The target is a gamma-glutamylcyclotransferase from Gammaproteobacteria. The site is mostly helical, with aromatic and aliphatic side chains lying among charged ones, and the binder is a 121-residue nanobody. All structures and binding outcomes here are computed predictions, with nothing measured in an assay.

Target sequence: MTPNSAPRLALFAYGSLRERKVQRWLFGRAVPATPDSVQGACCRWVDDLDADLFRLTGQRGYPMLWLDANTPTCIDGERLRLSAAGLQRADAYEGDAYRREVVQLRSGHRAWVYVEARRARR

Starting nanobody: QVQLVESGGGLVQAGGSLRLSCAASGRISSKASMGWFRQAPGKEREFVAVVKLLFGDTDYAHSVKGRFTISRDNAKNTVYLQMNSLKPEDTAVYYCAVGLFSDRGIDWDYWGQGTQVTVSS

Folding the sequences together gives this model.
């Protein structure tokens, strides 16, 4: 199998995975990223007083996305091109609050997106 | 709010081996790194080895590559430094440390009290 003959799903990042320092720590280098957006999605801020999160990101919380076909809202972010090993590292980084789903982005590309683990797709 | 306790230091003949342990108490982020540093009398403290807790990635100072191995017990927030083929120049106080990555590398925020390693010729 050649790399050009099979689809490779990107990861759509809308939170701290967009940050180059997070990528360098997690993947060993900054990764290719292309602007894109998810249509039909909602996003809320989860407040988190974790001092380690603040030191890592400069933020006192993180975004949490869920899919909702009935909303006109788009959520902006970036497609990240990751290896299979890179995606496994991203899963461990995001943890149990999230699960991954495949979506079609506004560009037409299919991608993984981390969504709230306890929220069903609509 | 992490406390670190090193153990396993001692006196050993050149060519010998020692295994250092560092037990961490308190909460350590899965995104943290744990490392070993050493300081010989009259010298600055120097990096020895690091392990990232999330995946177990390791790195070493050039002077110890191939002789020292850092490892961790995933269940216990404990890291180890296996030191083989010891040389008199490895004589130092060895410190365990915990830190988080930053734009400038790792910010090492928590340190143990150190354990003495002495390698006789």

Numbering runs sequentially along each chain, without an antibody scheme. In the starting model, the nanobody's three binding loops (CDR1, CDR2 and CDR3) all touch target Trp25. CDR2 also reaches target Arg89, Ala92 and Tyr93, while CDR3 reaches target Asp52, Arg55 and Leu56. Each trial makes a substitution in the best nanobody so far, the incumbent, and is judged against it.

Trial 1 changes phenylalanine 101 to tyrosine in CDR3, where the original ring rests against target Lys21, Val22, Trp25 and Leu56. With tyrosine in place, the binder is predicted to roughly match the incumbent, so Phe101 stays. The new ring keeps target Lys21 and Trp25 and trades Val22 and Leu56 for Arg24, apparently an even exchange.

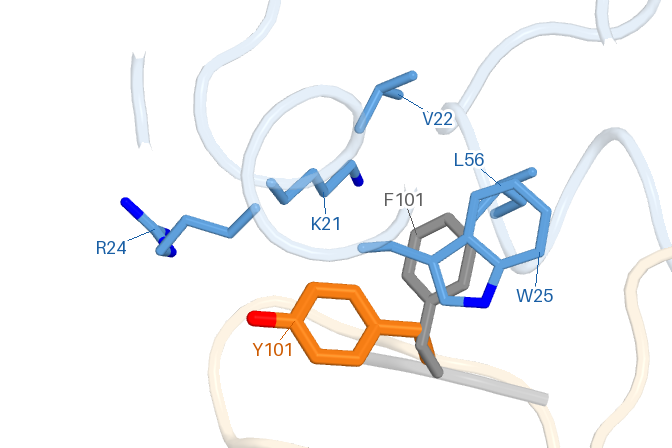
Phenylalanine 101 to tyrosine, with the old side chain gray, the new one orange, and target Lys21, Val22, Arg24, Trp25 and Leu56 blue. Only one of the repeated predictions is pictured each time, with dashes for its possible hydrogen bonds; only those that persist from model to model count as bonds in the text.

Trial 2 changes lysine 52 to phenylalanine in CDR2. The lysine lies against target Trp25 and hydrogen-bonds to its backbone. The change hurts predicted binding and is dropped. The variant cannot be placed reliably on the target, but a plausible cause is that a phenyl ring has no donor to replace the lysine's amino group.

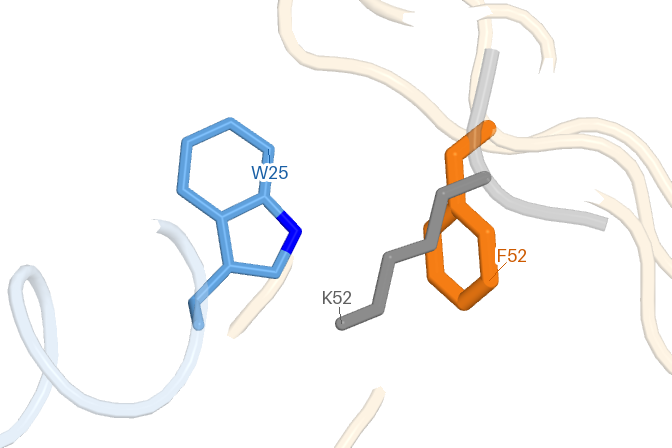
Lysine 52 to phenylalanine, beside target Trp25.

Trial 3 changes aspartate 109 to tryptophan, replacing a CDR3 residue that forms a salt bridge with target Arg55. This variant is expected to bind about as strongly, and the incumbent stands. The tryptophan leans on the same arginine, so contact with a broad ring may make up for the lost charge pair, or that pair may contribute little.

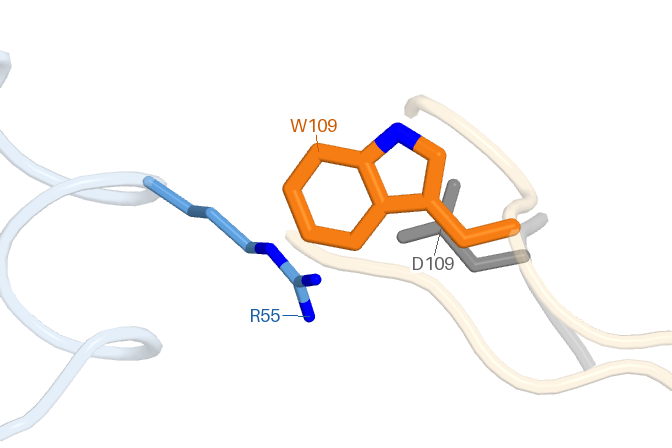
Aspartate 109 to tryptophan, beside target Arg55.

Trial 4 changes phenylalanine 101 to leucine, removing the ring that touches target Lys21, Val22, Trp25 and Leu56. Introducing leucine is predicted to leave binding intact, and the incumbent is unchanged. Leucine reaches only target Val22 and Trp25. Phenylalanine, tyrosine and leucine all touch that tryptophan, which suggests that covering it matters more than being aromatic.

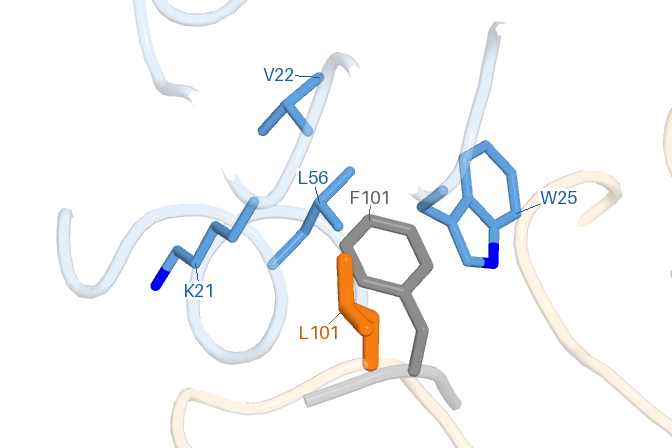
Phenylalanine 101 to leucine, with target Lys21, Val22, Trp25 and Leu56.

Trial 5 changes aspartate 57 to threonine in CDR2, where the carboxylate pairs with target Arg89. In this variant the modelled interaction is weakened, so Asp57 stays. No trustworthy pose emerges to show the new contacts. Neutral threonine cannot form a salt bridge, however, and that loss is the likeliest explanation.

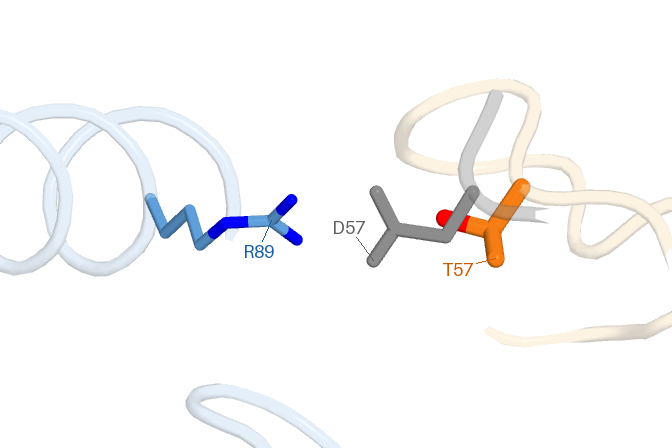
Aspartate 57 to threonine, beside target Arg89.

Trial 6 changes lysine 52 to leucine, again replacing the side chain that meets both the ring system and the backbone of target Trp25. The prediction is weaker binding than the incumbent's, and the lysine is kept. The bound arrangement is uncertain here too. Since aromatic and aliphatic replacements both fall short, hydrophobic bulk seems a poor substitute for the lysine's hydrogen bond.

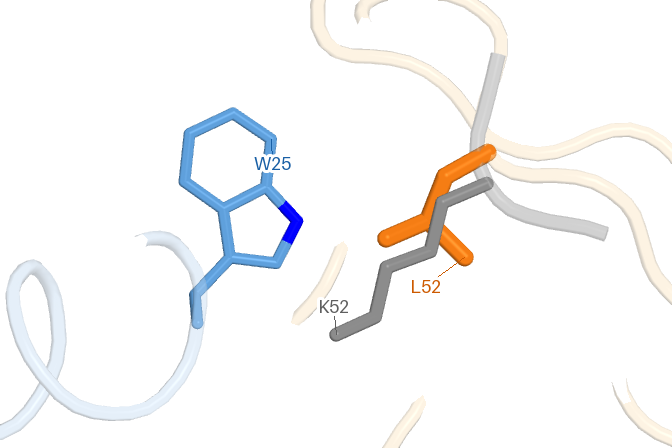
Lysine 52 to leucine, beside target Trp25.

Trial 7 changes phenylalanine 55 to leucine in CDR2. The ring sits against target Leu26, Arg89 and Ala92. With leucine in place, the binder outperforms the incumbent in the prediction, and Leu55 is carried forward. It still touches target Arg89 and Ala92 but no longer Leu26. The contacts alone do not explain the gain, though a smaller hydrophobic group may settle more easily against this helix.

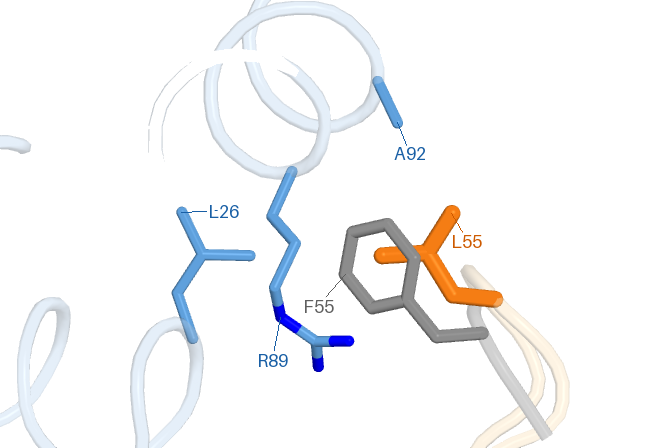
Phenylalanine 55 to leucine, with target Leu26, Arg89 and Ala92.

Trial 8 changes alanine 32 to serine, at a CDR1 position with no lasting contact with the target. The change is neutral for predicted binding and is not adopted. Serine finds no steady partner on the target either, so its hydroxyl probably adds nothing to the interface.

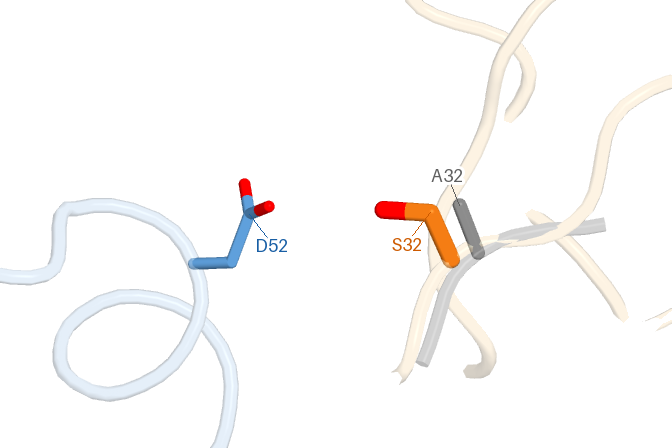
Alanine 32 to serine, with target Asp52.

Trial 9 changes leucine 54 to phenylalanine in CDR2. The leucine nestles among target Trp25, Ala92 and Tyr93. This variant is expected to bind far less strongly and is discarded. Its position on the target is unresolved, so the reason is a guess: a space that suits a branched leucine may not accept a larger, rigid ring.

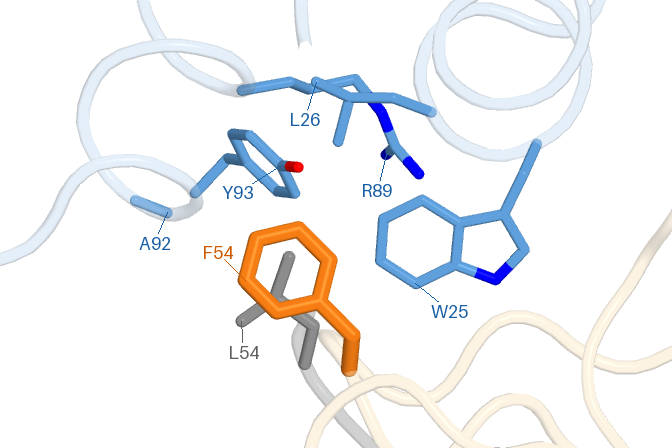
Leucine 54 to phenylalanine, with target Trp25, Leu26, Arg89, Ala92 and Tyr93.

Trial 10 changes leucine 100 to isoleucine in CDR3, where the leucine touches target Asp52 and Arg55. Introducing isoleucine leaves computed binding about where it is, and Leu100 stays. The isomer keeps target Asp52 and meets Leu56 in place of Arg55, suggesting that this surface accepts either branching pattern.

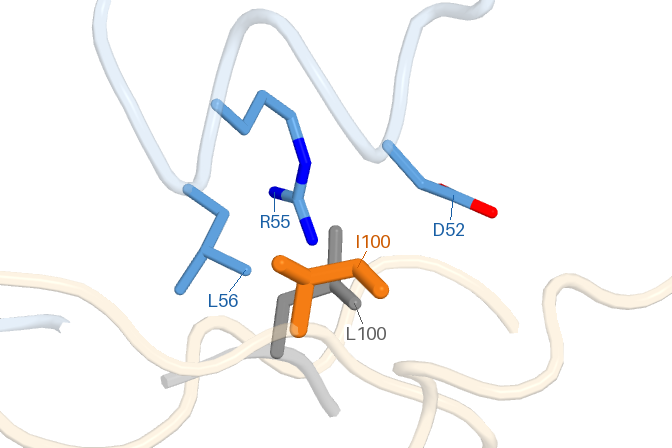
Leucine 100 to isoleucine, with target Asp52, Arg55 and Leu56.

Trial 11 changes serine 102 to alanine in CDR3. The serine has no consistent contact with the target. In this variant the predicted interaction is greatly strengthened, and the design with Leu55 and Ala102 becomes the incumbent.

The nanobody shifts on the target. The backbone of Ala102 now hydrogen-bonds to target Trp25, binder Ser33 gains a hydrogen bond to the same residue, and binder Phe101 reaches target Tyr93. In exchange, binder Ser29 leaves target Asp52, binder Lys31 leaves target Trp25, and binder Leu100 leaves target Arg55. A methyl group cannot form hydrogen bonds, so the benefit is probably indirect. Removing the hydroxyl may let the loop settle where its backbone can engage the tryptophan.

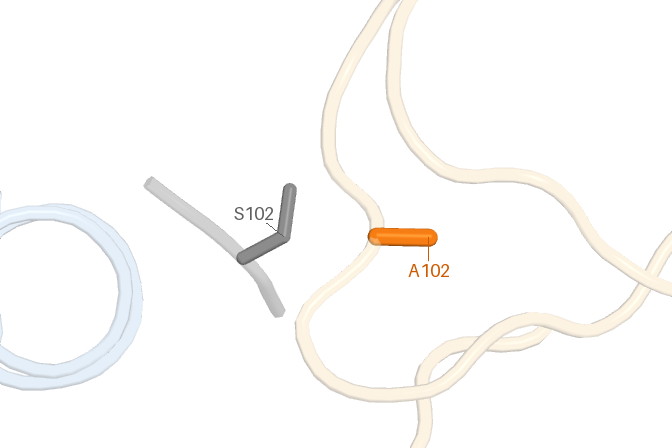
Serine 102 to alanine, with the old binder laid onto the new pose.

Trial 12 changes serine 30 to glycine in CDR1, where the serine only grazes target Trp25. Predicted binding is essentially unchanged, and Ser30 stays. Glycine makes the same marginal contact, so the serine side chain appears to contribute little.

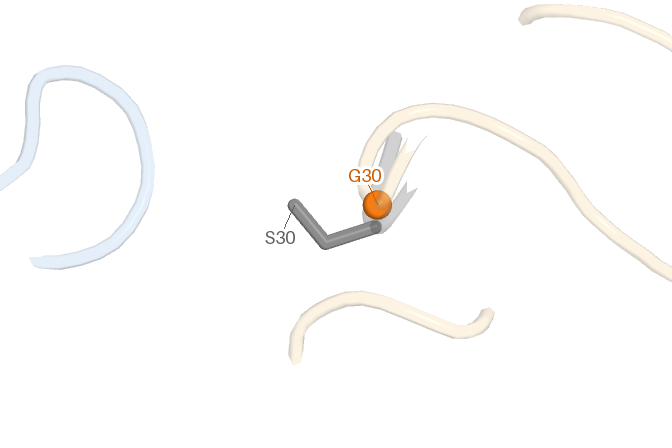
Serine 30 to glycine in close-up.

Trial 13 changes leucine 54 to phenylalanine, this time in the incumbent carrying Ala102. The leucine still sits among target Trp25, Ala92 and Tyr93. With phenylalanine in place, the binder is predicted to fall far below the incumbent, and Leu54 is kept. The ring touches only target Ala92, giving up both aromatic partners. Binder Leu55 also loses target Ala92, and binder Lys52 ends up near the like charge of target Arg89. A poorly fitting ring seems to disturb its neighbours in CDR2, in line with trial 9.

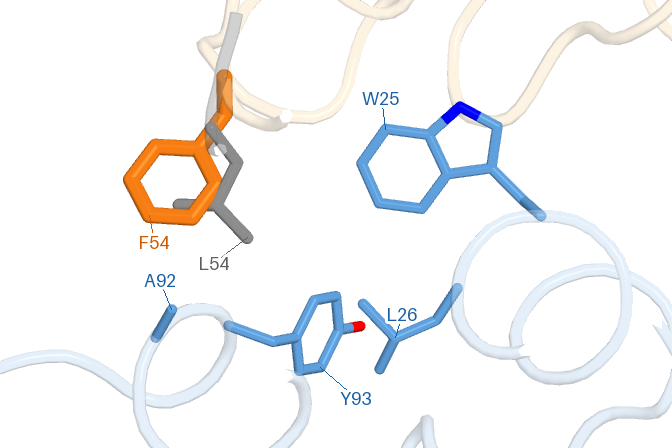
Leucine 54 to phenylalanine, with target Trp25, Leu26, Ala92 and Tyr93.

Trial 14 changes alanine 102 to phenylalanine, at the residue whose backbone hydrogen-bonds to target Trp25. The change badly hurts predicted binding, so Ala102 stays. The ring finds target Lys21, Trp25 and Leu56, and the pose moves. Binder Ser29 hydrogen-bonds to target Asp50 and touches Asp52, while binder Lys31 returns to target Trp25.

Meanwhile, the hydrogen bonds from binder positions 33 and 102 to that tryptophan disappear, binder Lys52 stops lying against it, and binder Phe101 loses target Lys21. The bulky ring probably pushes the nanobody out of the arrangement that alanine allows, and the added packing does not repay the loss.

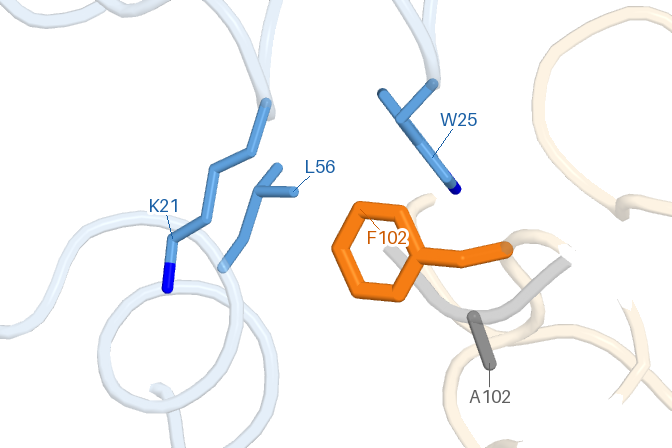
Alanine 102 to phenylalanine, with target Lys21, Trp25 and Leu56.

Trial 15 changes aspartate 109 to glutamate. In the incumbent, the aspartate pairs with target Arg55 and also touches Leu56. The variant is expected to bind about equally well and is not adopted. Glutamate keeps the contact with target Leu56 but loses the salt bridge despite having the same charge. Together with trial 3, this suggests that the bridge is dispensable.

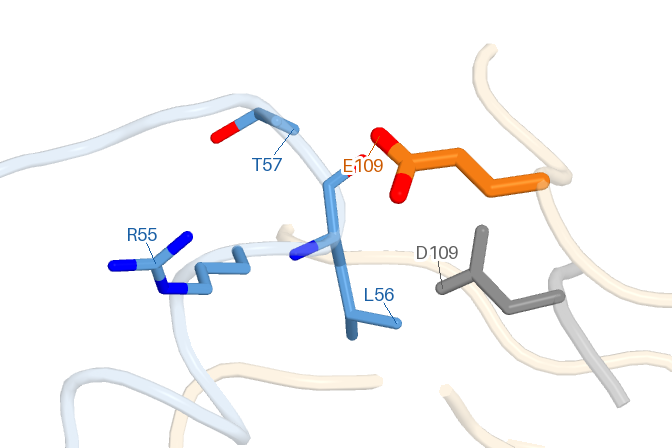
Aspartate 109 to glutamate, with target Arg55, Leu56 and Thr57.

Trial 16 changes serine 30 to isoleucine, at the CDR1 position that just brushes target Trp25. Introducing isoleucine is predicted to preserve binding, and the incumbent stands. The larger side chain still makes only glancing contact. As glycine fares similarly, this position probably lies too near the rim for size to matter much.

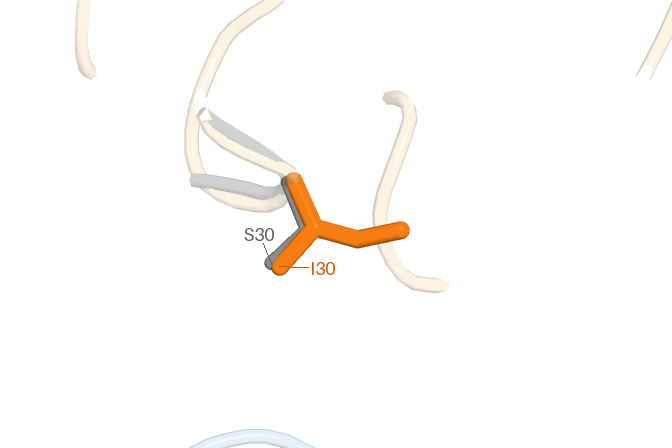
Serine 30 to isoleucine in close-up.

Trial 17 changes aspartate 107 to leucine in CDR3. This aspartate pairs with target Arg55 in the starting design, but in the incumbent it only skims target Lys21. The modelled interaction is preserved in the variant, and Asp107 stays. Leucine rests more fully against that lysine, apparently too modest a contact to make a difference.

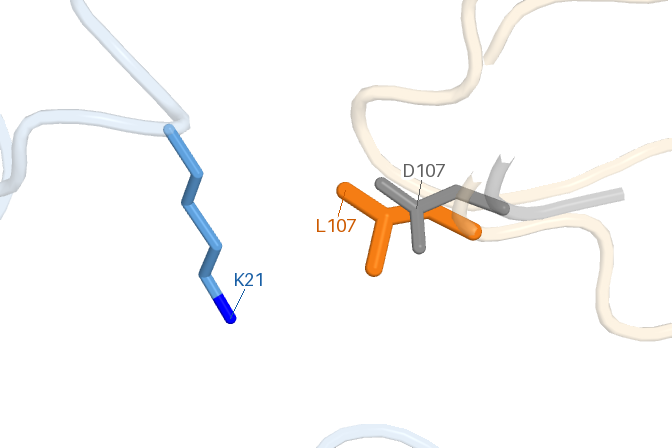
Aspartate 107 to leucine, beside target Lys21.

The best design overall carries phenylalanine 55 to leucine and serine 102 to alanine. It is predicted to bind far better than the starting nanobody, and its interface is modelled with confidence.

Final nanobody: QVQLVESGGGLVQAGGSLRLSCAASGRISSKASMGWFRQAPGKEREFVAVVKLLLGDTDYAHSVKGRFTISRDNAKNTVYLQMNSLKPEDTAVYYCAVGLFADRGIDWDYWGQGTQVTVSS

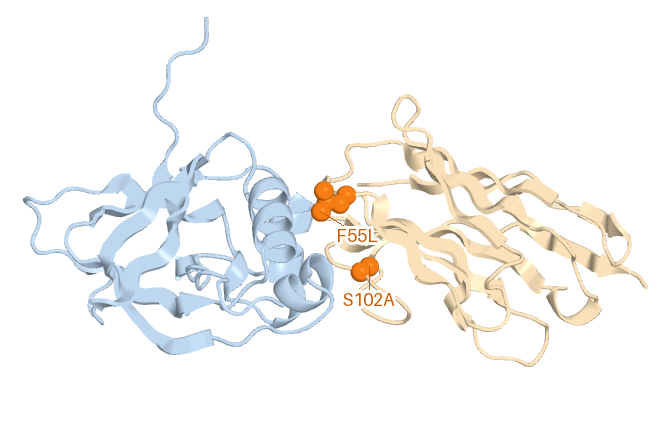
The final complex, with the target pale blue, the binder pale orange, and the substituted Leu55 and Ala102 side chains as orange spheres.

The predictions favor a binder that surrounds target Trp25 with both packing and hydrogen bonds. Binder Lys52, Leu54 and Phe101 supply the packing, while Ser33, Lys52 and the backbone of Ala102 supply the hydrogen bonds, although Ser33 is never varied. In CDR2, the preferred set is lysine at 52, leucine at 54 between the target's aromatic residues and Ala92, leucine at 55, and aspartate at 57 opposite target Arg89. In CDR3, position 102 does best with small, nonpolar alanine. Positions 100 and 101 accept the other largely hydrophobic side chains tried, at least in the earlier pose, and binder positions 30, 32, 107 and 109 tolerate their substitutions without gaining from them.

The things to avoid, on these predictions, are phenylalanine at binder positions 54 and 102, a hydrophobic replacement for Lys52, and loss of the charge at 57. At this site, a larger side chain appears to be worth less than a compact one that lets the loops close around the target's tryptophan.